# A minibinder against an Actinomyces signaling protein

A tyrosine sits one residue from the end of the target, a signaling protein from Actinomyces, on a strand that mixes hydrophobic and charged side chains. An 84-residue helical minibinder lies against this region. All structures and binding outcomes here are computed predictions, and none has been measured in an experiment.

Target sequence: MTRTRQFEATTYLKAAHPEAIPELARKLNALARERARGRKDLAVIEVRPAPSISSVIISLEVSSEVPSGAARIAREFLNPVLDLMDGGHAFESFSRELAYA

Starting binder: MYTMEELRRENLNILEDWYRNLSSAISTLIKPRKMRRLRRYLRRAYRRLRRRVRRARSQDDLEEIGREMRRVRREIRRVAEAPD

In silico complex, binder last:
């Protein structure tokens, strides 16, 4: 009965060093898109710098039956990507949001 | 399996995160008139969407609400990035 639905999972990544935000956005975009390649349950929508809030923003489209599944898939995808960036030290904090797509 | 009540509650939490994140982004704007315009627009959209989530009877209803949340975010980004 439950059907697969689409969600947009957005993560706001506050940079430890705001001057590096353009480079961090480029690196995250490249790494995230490479890691998402071939996946059917997840695609990268956008990775963009947001220097006004000292952040990089990544938006993912995630397939799941329910919101909590989409949130989990997004976290499990993103955590290893972030660990590869500056040994996991590129970003000091994050906040997440989720929406039906 | 989620009940409709659990889905409503989860979506209210999602809406709160959405509202908090957008409110924070708007607060970084330098131009006071643009900030006030966007805060008012966001607050009105939030109140409308909260009522719709509480009244939702299916995941399809929640999907439509999510699309509106995305439209509101796009409009805020457009206004914030536009020249005066």

That tyrosine, target Y100, meets Q59, L62 and E63 of the binder's helix 3, while helix 1 runs from target P67 to target I53. Residues belong to the binder unless marked as the target's. Each mutant is compared with the parent sequence, the best design so far.

## The two contacting helices

The first mutation, I to N at position 14 in helix 1, is disfavored by the calculation. Asparagine still touches target P67 and L98 and adds a hydrogen bond to the latter's backbone. However, N21 loses its contacts with target Y12, S95 and E97, so the cost may arise farther along the helix.

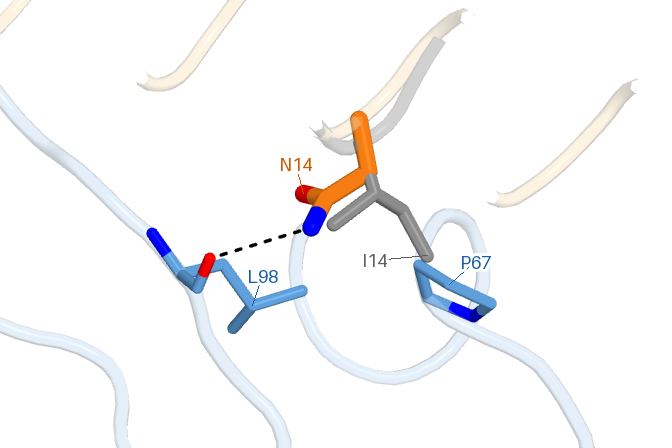
I to N at position 14 beside target P67 and L98, with the old binder overlaid on the new pose, the old side chain gray, the new orange and target residues blue. Each close-up shows one of several predicted models, with close polar atoms joined by dashes; the description keeps to bonds found in a majority of the models.

The calculation strongly favors R to L at position 77 in helix 3, and this mutant becomes the parent sequence. Arginine forms a salt bridge with target E46 but lies near the positive target R48. Leucine rests against target R48 and I57, and W18 and L29 gain contacts too. Replacing charge repulsion with hydrophobic packing probably outweighs the lost bridge.

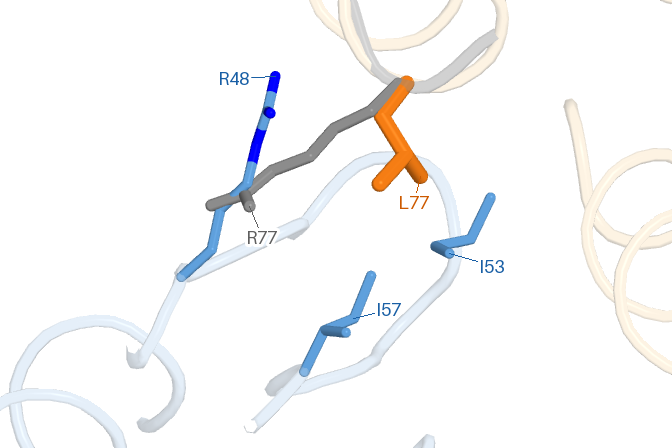
R to L at position 77, overlaid on the new pose, with target R48, I53 and I57.

## Both ends of helix 1

A to F at position 25 is strongly disfavored. Both side chains touch target I53, but W18 and N21 lose contacts with target E97, and L29 leaves target S52. The ring may be too bulky to let helix 1 settle.

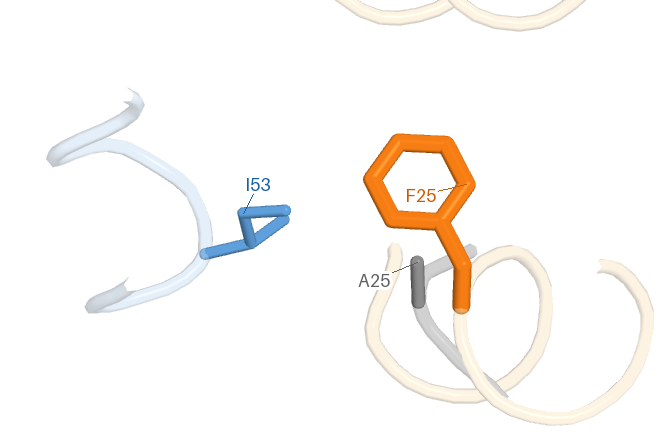
A to F at position 25 beside target I53.

With M to H at position 1, the calculation is essentially unchanged, and the parent sequence stays. In this terminal loop, methionine only grazes target M1 and T2, and histidine grazes just the former, so little is at stake.

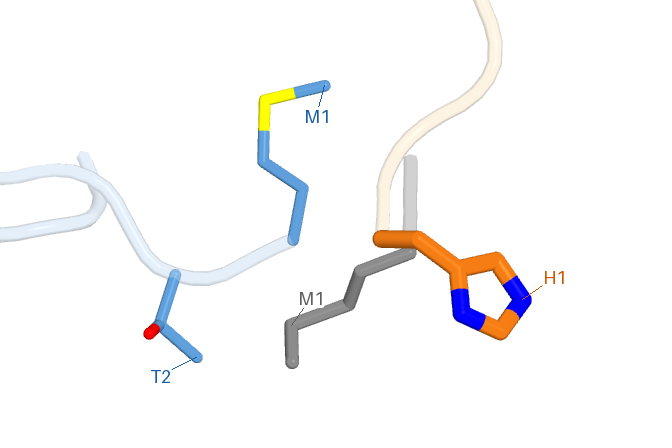
M to H at position 1 near target M1 and T2.

Combining Y to W at position 2 with L to H at position 29 is strongly disfavored. Either ring at position 2 lies against target V66, while H29 trades packing on target S52 and I53 for a hydrogen bond to target S54. N21 and the A80 backbone also lose hydrogen bonds. Lost hydrophobic packing is a plausible cause, but neither mutation is tested alone.

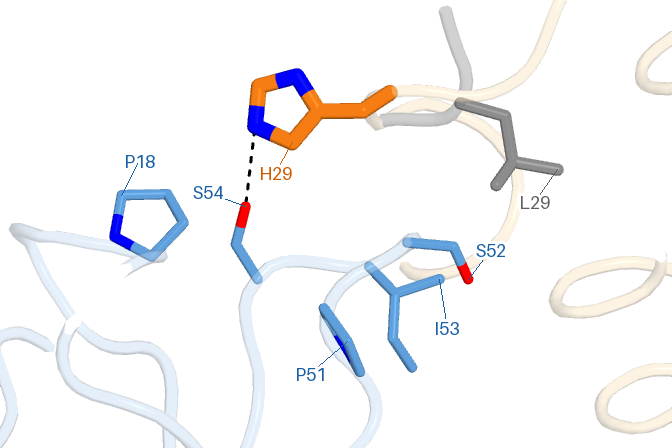
L to H at position 29 among target P18, P51, S52, I53 and S54.

## Around the target's P67 and L98

Together, M to H at position 1 and I to N at position 14 are favored by the calculation, and both carry forward. H1 merely brushes target R3, and N14 keeps target L98 while releasing target P67. D17 gains contact with target E97, and M69 with target A99. Since H1 alone is neutral, N14 seems to matter, though it is disfavored in the starting design. Its effect apparently depends on the surrounding sequence, now including H1 and L77.

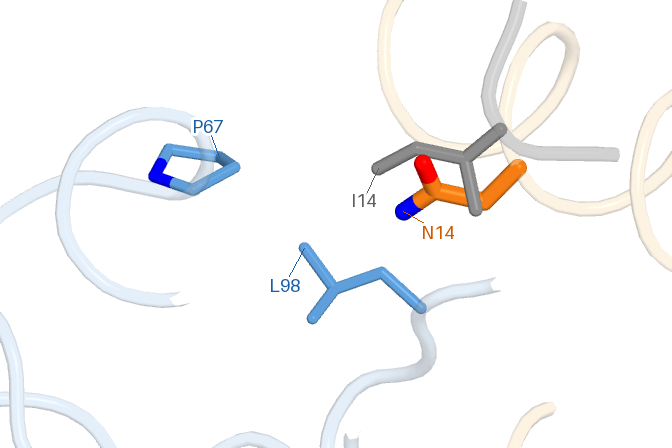
I to N at position 14 with target P67 and L98.

Y to F at position 2 makes no appreciable difference and is not kept. Both rings contact target V66, suggesting that the hydroxyl is dispensable.

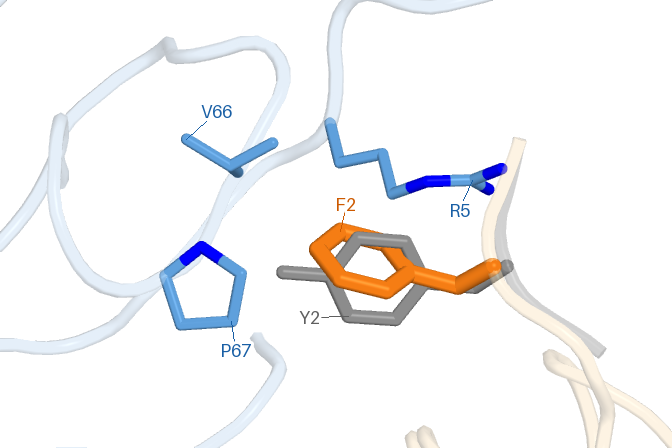
Y to F at position 2 near target R5, V66 and P67.

The calculation is also indifferent to E to T at position 10, so glutamate stays. The shorter, uncharged threonine preserves the contact with target P67, which appears to need no charge.

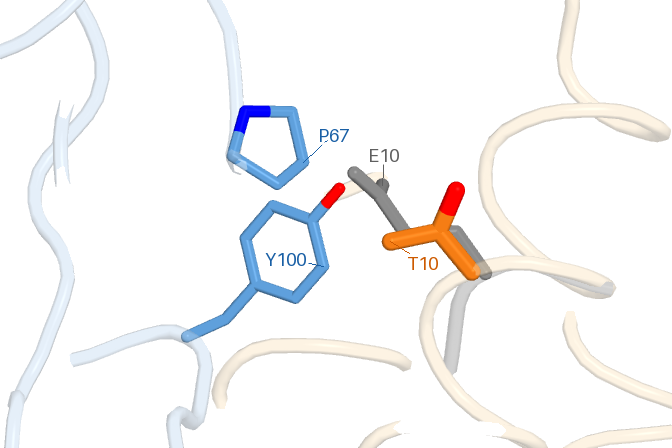
E to T at position 10 with target P67 and Y100.

## The middle of helix 1

N to L at position 21 is strongly disfavored. Asparagine touches target Y12 and hydrogen-bonds to target S95, E97 and the R96 backbone. Leucine fills much the same space, against target Y12, S95 and R96, but its side chain cannot form hydrogen bonds, which likely explains the penalty.

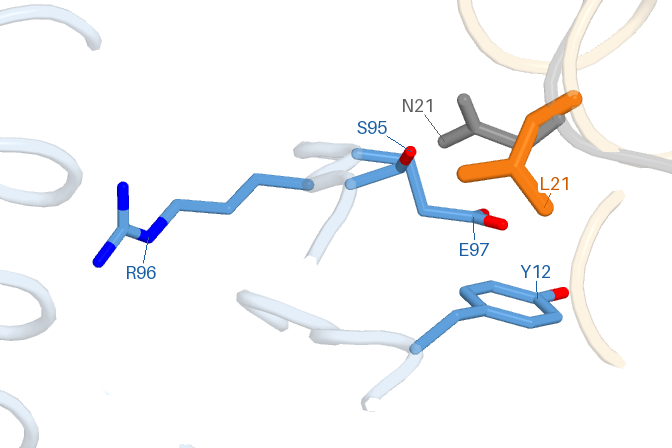
N to L at position 21 among target Y12, S95, R96 and E97.

The calculation disfavors the pairing of N to I at position 21 with T to Y at position 28. Isoleucine likewise replaces hydrogen bonds with packing. Where threonine hardly reaches the surface, Y28 contacts target I53 and hydrogen-bonds to target K14. This may offset some of the loss, although the two effects cannot be separated.

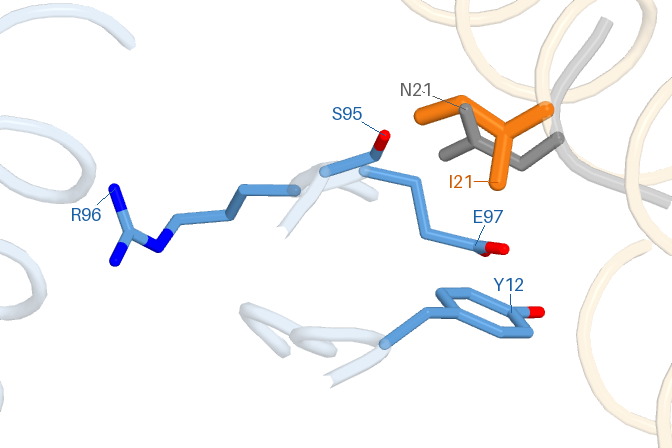
N to I at position 21 among target Y12, S95, R96 and E97.

A mutant carrying H to Y at position 1 and D to R at position 17 is disfavored. Y1 gains a hydrogen bond to target R3, while position 17 shifts from target E97 to target R96. Bringing two arginines together may be costly, but Y1 could also contribute.

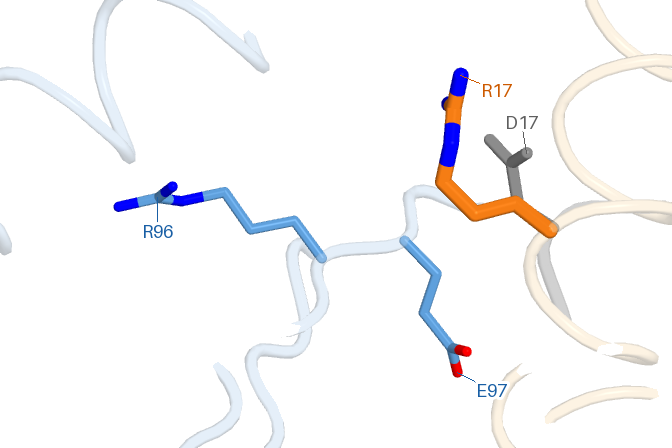
D to R at position 17 beside target R96 and E97.

N to H at position 14 is strongly disfavored by the calculation. Histidine keeps target L98, bonds to its backbone and reaches target P67. Yet the binder shifts, separating D17 from target E97 and N21 from target Y12 and S95. The ring's local gains seem to come at the expense of the helix's overall fit.

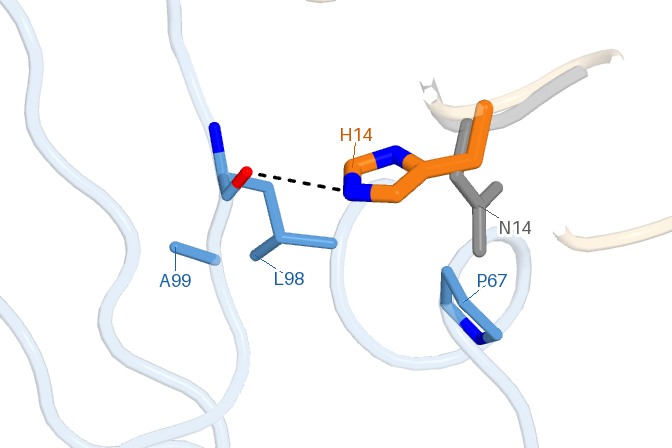
N to H at position 14, overlaid on the new pose, with target P67, L98 and A99.

## Helix 3 and the chain ends

E to F at position 63 is neither favored nor disfavored, and is set aside. Phenylalanine retains target Y100 and adds target A101, while Q59 loses target R5, perhaps an even trade.

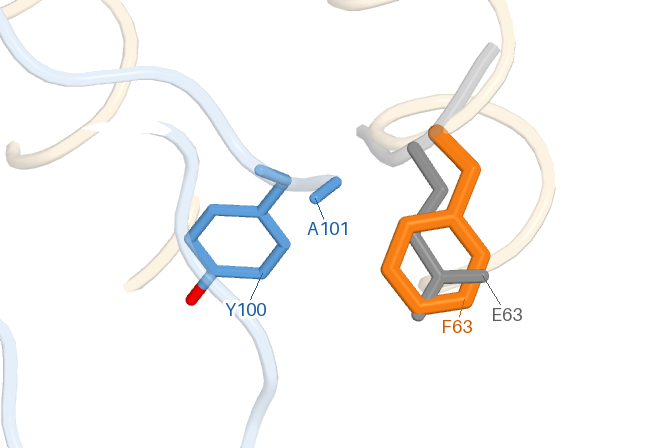
E to F at position 63 beside target Y100 and A101.

H to Q at position 1 comes out level with the parent sequence, which is retained. Histidine only skims target R3, and glutamine finds no lasting partner.

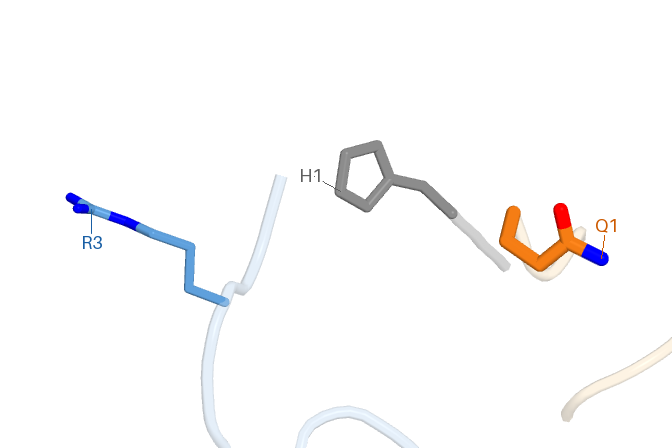
H to Q at position 1 near target R3.

The calculation favors R to V at position 73, which joins the parent sequence. Arginine touches target T10 and forms salt bridges with target E8 and E97, whereas valine simply sits against target E97. Y2 gains target E65, and E10 gains target V66 and a bond to the target S68 backbone, while N14, D17 and N21 lose some packing. A compact side chain may let the binder reseat, but these mixed changes do not clearly explain the result.

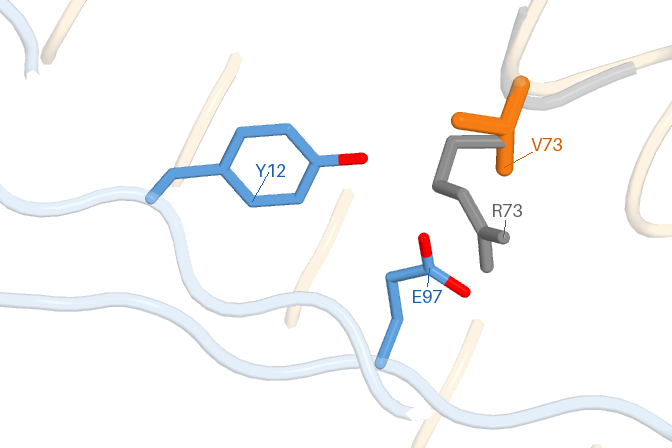
R to V at position 73, overlaid on the new pose, with target Y12 and E97.

## The binder's aromatic contacts

In this background, Y to F at position 2 leaves the calculation about the same, and tyrosine stays. Phenylalanine gives up target T2 but still covers target E65 and V66.

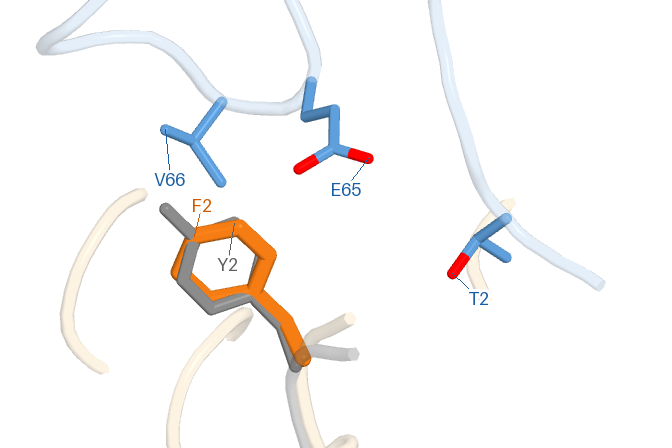
Y to F at position 2 with target T2, E65 and V66.

W to N at position 18 is disfavored. Tryptophan lies against target E97, which asparagine scarcely reaches. L22 also leaves that glutamate, and Q59 and L62 lose contacts with target Y100. Despite new contacts with target R3 and R5, the interface seems to miss the large ring's support.

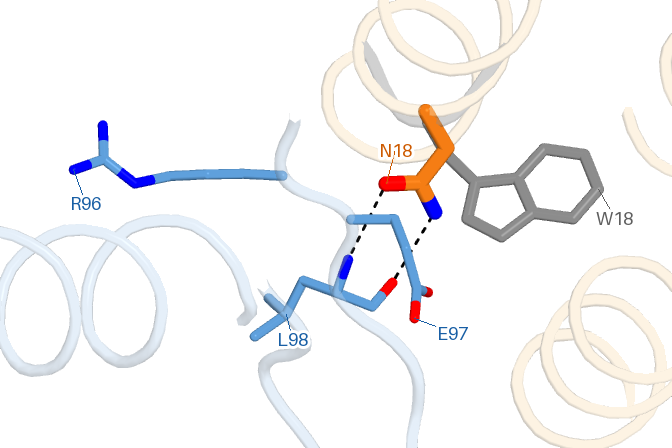
W to N at position 18 near target R96, E97 and L98.

## The whole interface

The best design carries M to H at position 1, I to N at position 14, R to V at position 73 and R to L at position 77. The calculation strongly favors it over the start and predicts its interface with confidence.

Final binder: HYTMEELRRENLNNLEDWYRNLSSAISTLIKPRKMRRLRRYLRRAYRRLRRRVRRARSQDDLEEIGREMRRVVREILRVAEAPD

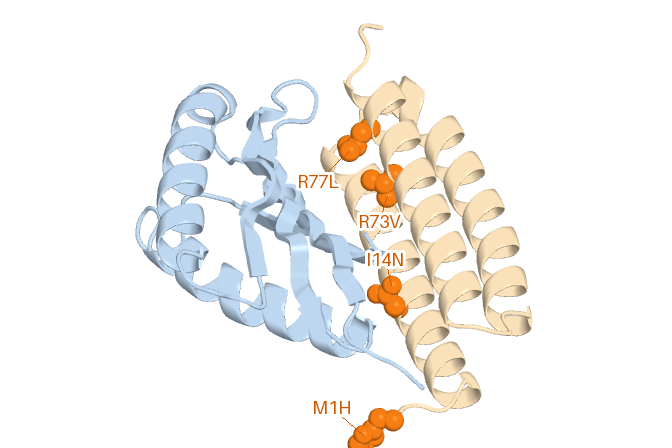
The final complex, with the target pale blue, the binder pale orange and side chains that differ from the start as orange spheres.

On helix 3, the predictions favor aliphatic side chains over arginine at positions 73 and 77, which finally rest on target E97 and Y12, respectively. Q59, L62 and E63 surround target Y100, joined by N11 from helix 1. E63, R70 and E81 form salt bridges with target R5, E8 and R48, respectively, although position 63 tolerates phenylalanine in an earlier parent sequence.

On helix 1, they favor a large aromatic at position 18, a hydrogen-bonding asparagine at 21 and a small residue at 25. Asparagine at 14 depends on context, and the case for leucine at 29 rests on a double mutant. Positions 1 and 10 tolerate some change, and position 2 accepts tyrosine or phenylalanine. The predictions argue against histidine at 14, hydrophobic replacements at 21, bulk at 25 and, more tentatively, positive charge beside the target's arginines.